# A nanobody against a LuxR-type helical surface

The binder covers a patch of helices and connecting loops on an HTH luxR-type domain-containing protein from Pedobacter. This surface mixes exposed hydrophobic side chains with charged and polar ones.

Target sequence: MMNEPKIKSALYTKMPAELRRVKIFSSRELEILRLLAEGLDSKQIGEVLYLSTLTVRKHRQNMQIRHRCSNTAALISFAFRSGFLT

Starting nanobody: QVQLQESGGGLVQTGGSLRLSCKASGRTDDIFVVAWSRQAPGKQREFVASINVFTGSAYYSGSVKGRFTVSRDNAKETVYLQMNDLKPEDSAVYYCAAAEKRRRRLRNGRWVYWGRGTQVTVSS

Co-folded model of the target and the binder:
């Protein structure tokens, strides 16, 4: 059975340059997702990453909207299933 | 409440290794994540790595993945950052931070504690 992350990774590396500009998660977004998965809230994440709490919340909302996830649990699950978190 | 002390910094040549320590003291029972960050002169502080001290789950920024390893020794209440294949761009003050679980609502308290930092200098 092919792992969904392997399929997406292979497709990403072979995409035309214009499609590669639409990254699934930025480096900053991945940092936020990992800390969310460990149980930190937006205030704690902001302190660890040197961002305002509002900035962290905006990143979370933007990711949820972009990936059509209704809540944080769905977003984290998506990131694990897609291979961006391990 | 919780005090963090970084140690292990120093001067090392390109390609060398260093091991940083973050020792926690005080009321540490509720600390669940320790993170390393660094700040070079004139640059913004950046995330390096984190570890959940109960599960051992670790995460690394892209710039250090494969070269750095974070680990824990809960008996010593210490988290380590093993830094291998060091490069001049790794030169910075390294800070550890500890995130605390909430036992009660802390409406005006801090939930993250910071150490004072330790200097790492990587020469050519």

Residues are numbered sequentially along each chain, without an antibody numbering scheme. All structures and binding effects here are computed, and experiments would be needed to confirm them. Each step mutates the parent, meaning the best nanobody so far.

## CDR1 and the base of CDR3

What happens with Phe32→His in CDR1 and Ala99→Pro in CDR3? Predicted affinity decreases sharply. In the parent, both residues rest on the target's Leu40, and Phe32 also covers its Gly39. The variant has no reliable bound model. A more polar ring or a constrained backbone could each disturb this hydrophobic contact.

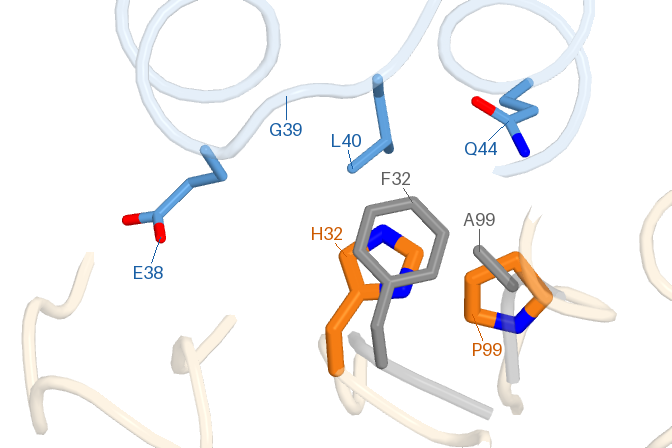
Phe32→His and Ala99→Pro near target Gly39 and Leu40, with old side chains gray, new ones orange and target residues blue. In every panel, a dashed line is a polar contact in that particular model; the description keeps to bonds found in a majority of the models.

How does Ala99→Val fare alone? Computed binding goes far down. Alanine's contact with target Leu40 gives way to an uncertain placement of the whole nanobody. A branched side chain may be hard to accommodate in this particular parent.

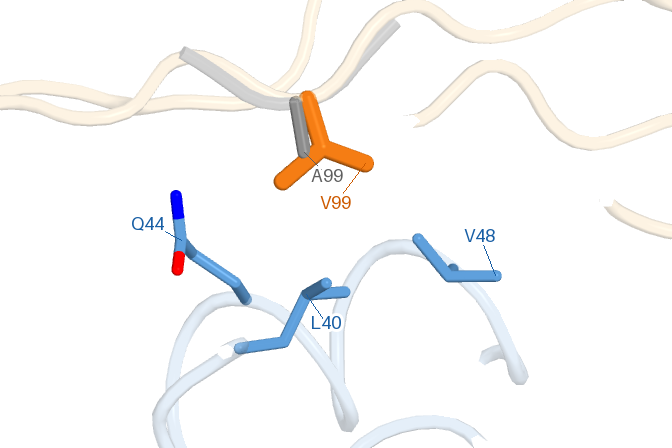
Ala99→Val, laid onto the parent's pose, near target Leu40, Gln44 and Val48.

What about Asp30→Gly in CDR1 with Glu100→Arg in CDR3? Predicted affinity increases, and this variant becomes the parent. Position 30 has no lasting target contact either way, and position 100 keeps its backbone hydrogen bond to target Gln44. The binder's Trp111 even loses a backbone bond and its packing against target Asp41. These contacts do not explain the gain, though shedding two negative charges may suit a patch with several acidic residues.

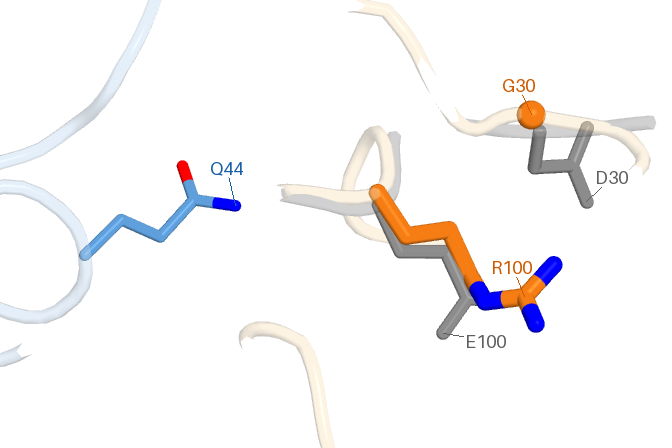
Glu100→Arg and Asp30→Gly, with target Gln44.

## The loops facing Glu38 and Gln44

What follows from Ser57→Trp in CDR2 and Arg102→Asn in CDR3? The pair is predicted to be very harmful. Serine's hydrogen bond to target Arg34 becomes tryptophan packing against Arg34 and Thr86, with a bond to the Thr86 backbone. Position 102 trades a salt bridge with target Asp41 and packing on Gln44 for a hydrogen bond to Asp41. Although the binder's Trp111 regains its backbone bond to Gln44, the added bulk or lost charge may cost more.

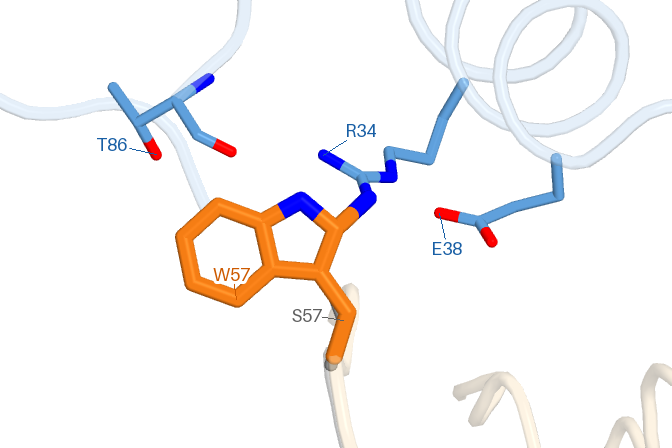
Ser57→Trp beside target Arg34, Glu38 and Thr86.

How do Asn52→His in CDR2 and Trp111→Asn and Val112→Trp in CDR3 work together? Computed binding drops steeply, and no dependable pose emerges. The parent's Asn52 hydrogen-bonds to target Glu38, Trp111 lies against Gln44, and Val112 against Gln44 and Glu47. Larger rings at 52 or 112 might crowd these sites, but the three effects cannot be separated.

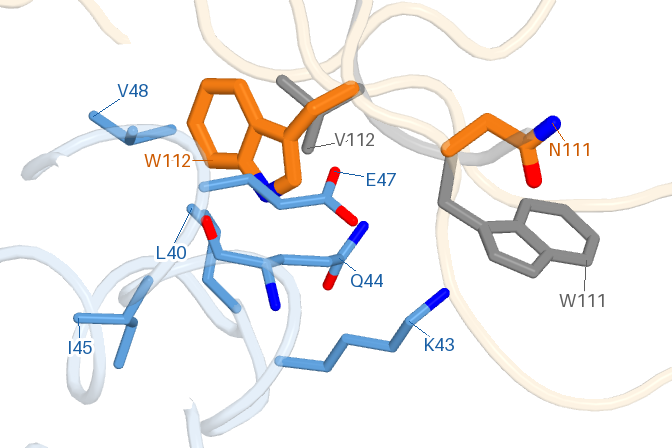
Val112→Trp and Trp111→Asn, laid onto the parent's pose, near target Gln44, Glu47 and Val48.

What does Val33→Leu do in CDR1? Predicted affinity decreases. Leucine touches target Glu38 and Leu40 just as valine does, but the binder's Phe32 loses contact with Gly39, and its Tyr59 with Leu30. The longer side chain may nudge this parent out of position.

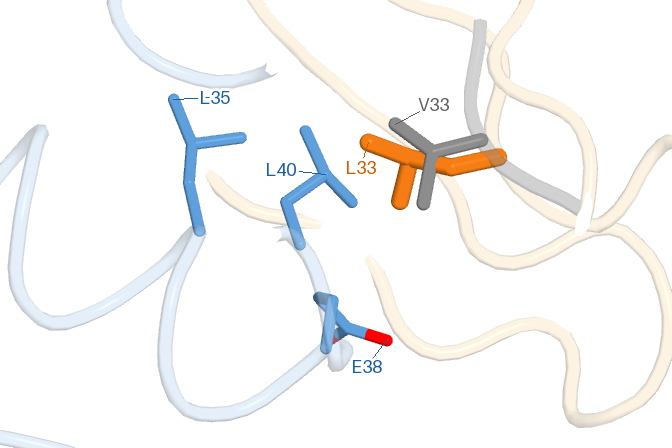
Val33→Leu among target Leu35, Glu38 and Leu40.

What if Val33→Lys joins Ser57→Arg and Tyr59→Gln in CDR2? Computed binding goes down heavily, with no trustworthy pose. The parent's Val33 sits against target Glu38 and Leu40, Ser57 bonds to Arg34, and Tyr59 lies along Leu30, Glu31 and Arg34. Placing a charge beside Leu40 and removing an aromatic ring are both plausible costs.

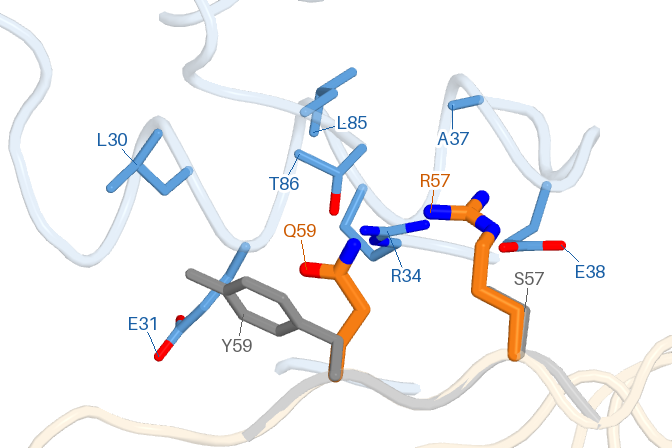
Tyr59→Gln and Ser57→Arg, laid onto the parent's pose, near target Glu31, Arg34 and Glu38.

How does Ser57→Arg fare with Arg103→Asn and Trp111→Ser in CDR3? The combination is predicted to be helpful, and all three mutations are carried forward. Arg57 replaces serine's bond to target Arg34 with a salt bridge to Glu38 and a hydrogen bond to the Thr86 backbone. Ser111 hydrogen-bonds to target Gln44, where tryptophan only packed, and position 103 has no stable contact in either design. The new polar bonds plausibly outweigh lost packing, including that of Val33 on target Glu38 and Tyr59 on Leu30, but no single mutation can claim the gain.

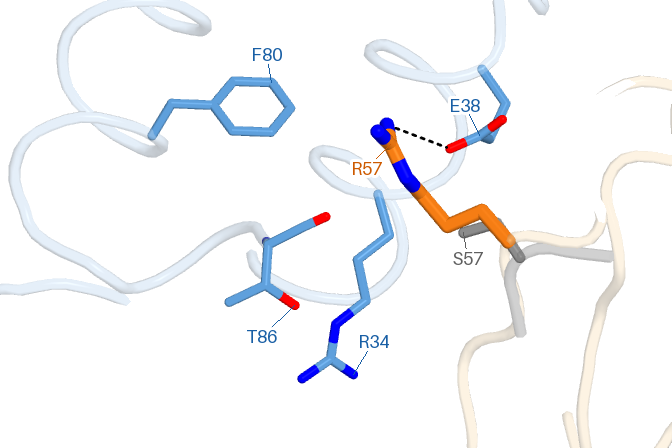
Ser57→Arg with target Arg34, Glu38 and Thr86.

## CDR3 and its neighbors

Does Lys101→Arg in CDR3 matter? It is predicted to be harmless, without benefit, so the parent stays. Neither side chain holds a contact with the target, and the charge is conserved.

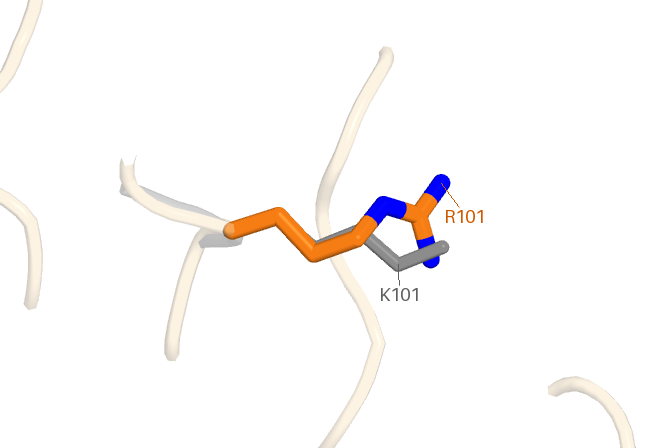
Lys101→Arg, with no target residue close enough to draw.

What about Arg100→Gln with Ser111→Gly? Computed binding holds about level, and the parent is kept. Both new residues hydrogen-bond to target Gln44 through their backbones, as Arg100 already does. Main-chain bonds need no particular side chain, which probably explains the tolerance.

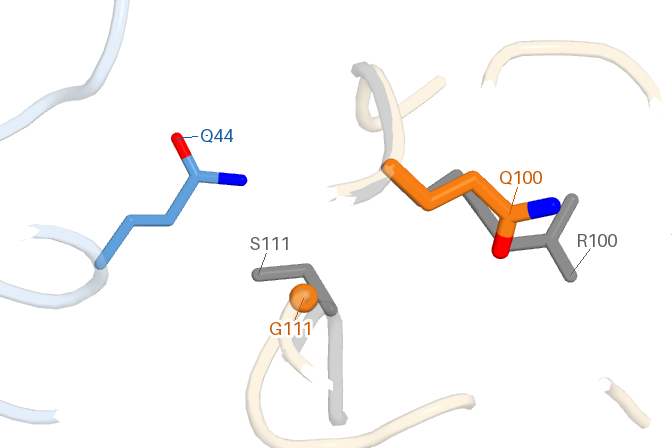
Arg100→Gln and Ser111→Gly beside target Gln44.

What comes of Tyr59→Trp with Arg102→Tyr? Predicted affinity is essentially unchanged, and neither is adopted. Trp59 preserves packing on target Arg34, hydrogen-bonds to Glu38 and reaches Leu85. Tyr102 gives up the Asp41 salt bridge and Gln44 contact, but also removes a positive charge near target Lys43. The binder's Ser111 switches from bonding to packing against Gln44. Gains and losses may cancel, so the salt bridge appears dispensable here.

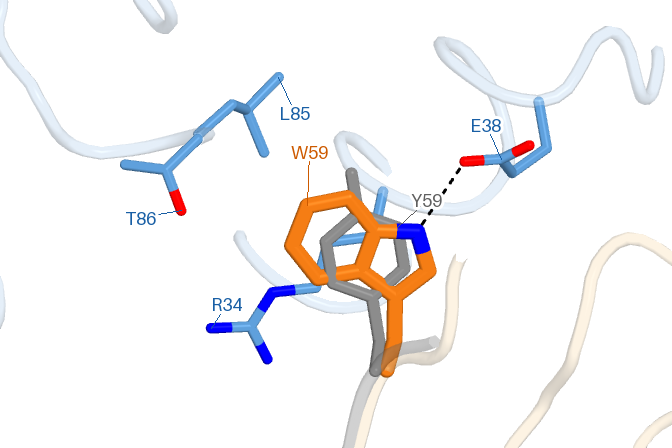
Tyr59→Trp near target Arg34, Glu38 and Leu85.

How does Ala99→Val fare in the current parent? Computed binding goes up, and Val99 is carried forward. It keeps alanine's contact with target Leu40 and adds one with Gln44, suggesting a better-filled space. The same mutation was predicted to be very harmful in the starting nanobody. The five mutations adopted since may have altered the fit enough to admit it.

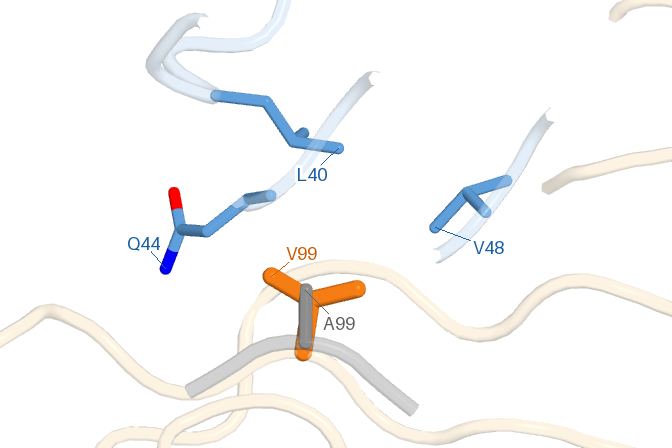
Ala99→Val near target Leu40, Gln44 and Val48.

What is the effect of Phe54→Asn in CDR2 with Leu106→Arg in CDR3? Predicted affinity stays about the same, as neither position engages the target steadily before or after. The parent is retained.

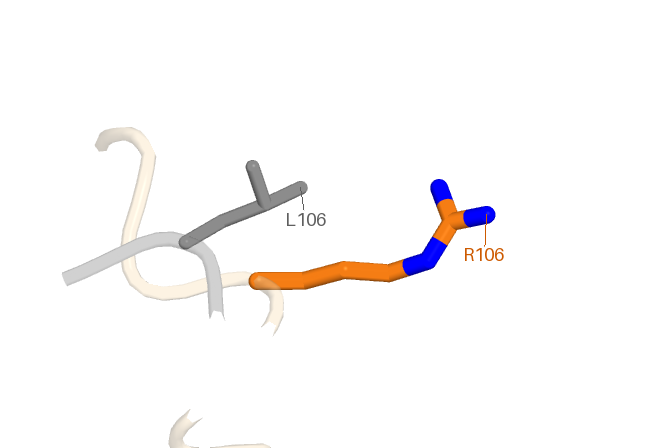
Leu106→Arg, with no target residue near enough to show.

## Around Leu40 and Arg34

What does Val33→Leu do in this background? It is now predicted to be harmless, though it earns no place in the parent. Valine touches target Leu40, whereas leucine shifts to Leu35 and Glu38, apparently an even exchange. In neither background does the extra length help.

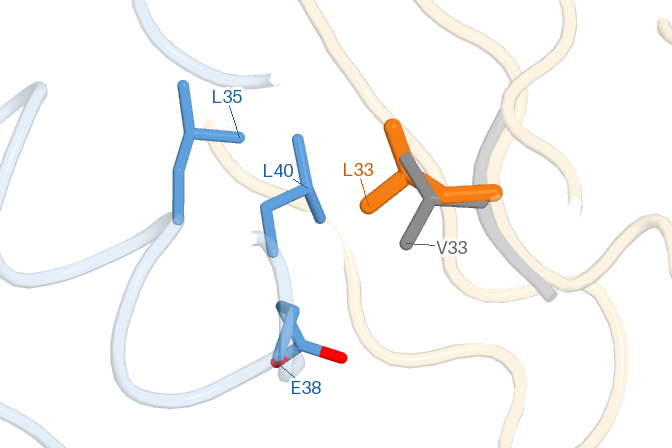
Val33→Leu beside target Leu35, Glu38 and Leu40.

How do Arg57→Lys, Tyr59→His and Val112→Thr combine? Computed binding barely moves, so the parent stands. Lys57 packs against target Glu38 without the salt bridge, keeps the Thr86 backbone bond and adds another bond to Thr86. His59 reproduces tyrosine's packing on Arg34 and Glu38 and its bond to Glu38. Thr112 loses contact with target Gln44 but hydrogen-bonds to Glu47. Similar shapes seem to support comparable interactions.

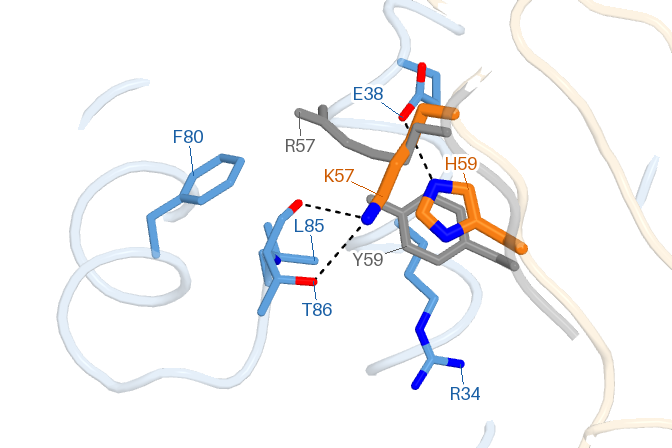
Arg57→Lys and Tyr59→His near target Arg34, Glu38 and Thr86.

What happens with Phe32→Leu, Val33→Asn and Tyr59→Arg? Predicted affinity decreases greatly, and the nanobody has no convincing placement. The mutations alter both CDR1 residues covering target Leu40 and remove the ring that lies on Arg34 and bonds to Glu38. Poorer hydrophobic cover or repulsion from Arg34 could contribute.

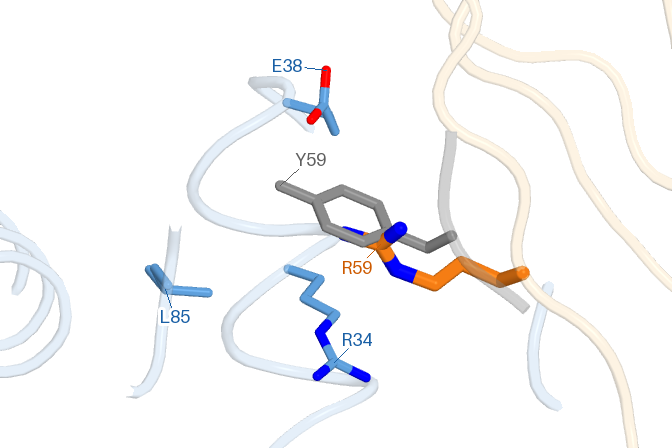
Tyr59→Arg near target Arg34, Glu38 and Leu85.

## What the target wants

The best design carries Asp30→Gly, Ser57→Arg, Ala99→Val, Glu100→Arg, Arg103→Asn and Trp111→Ser. Its predicted binding is far better than the starting nanobody's, with moderate confidence in the modelled interface.

Best nanobody: QVQLQESGGGLVQTGGSLRLSCKASGRTDGIFVVAWSRQAPGKQREFVASINVFTGRAYYSGSVKGRFTVSRDNAKETVYLQMNDLKPEDSAVYYCAAVRKRNRRLRNGRSVYWGRGTQVTVSS

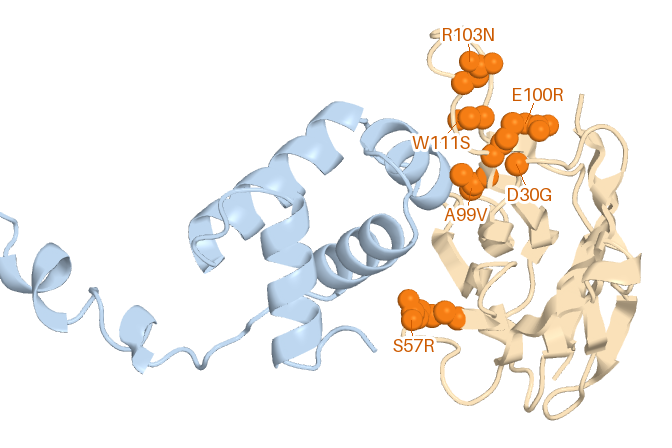
The final complex, with the target pale blue, the binder pale orange and side chains that differ from the start as orange spheres.

The predictions favor hydrophobic cover for target Leu40 from the binder's Phe32, Val33 and Val99, with valine at 99 helping only in the later background. Target Glu38 suits polar partners: Asn52, a long basic residue at 57, and a hydrogen-bonding aromatic ring at 59 that also lies against Arg34. Target Gln44 takes hydrogen bonds from the backbone at 100 and a small residue at 111, while valine or threonine at 112 meets Glu47. Framework Arg45 and Phe47, never varied here, rest against the target's Val48 to Tyr50 stretch.

Binder positions 54, 101 and 106 appear permissive, and Arg102 looks replaceable in some combinations. The predictions argue against polar residues at 32 or 33, proline at 99, loss of the ring at 59, and bulky rings at 52, 57 or 112, although each of these warnings comes from mutations tested in combination.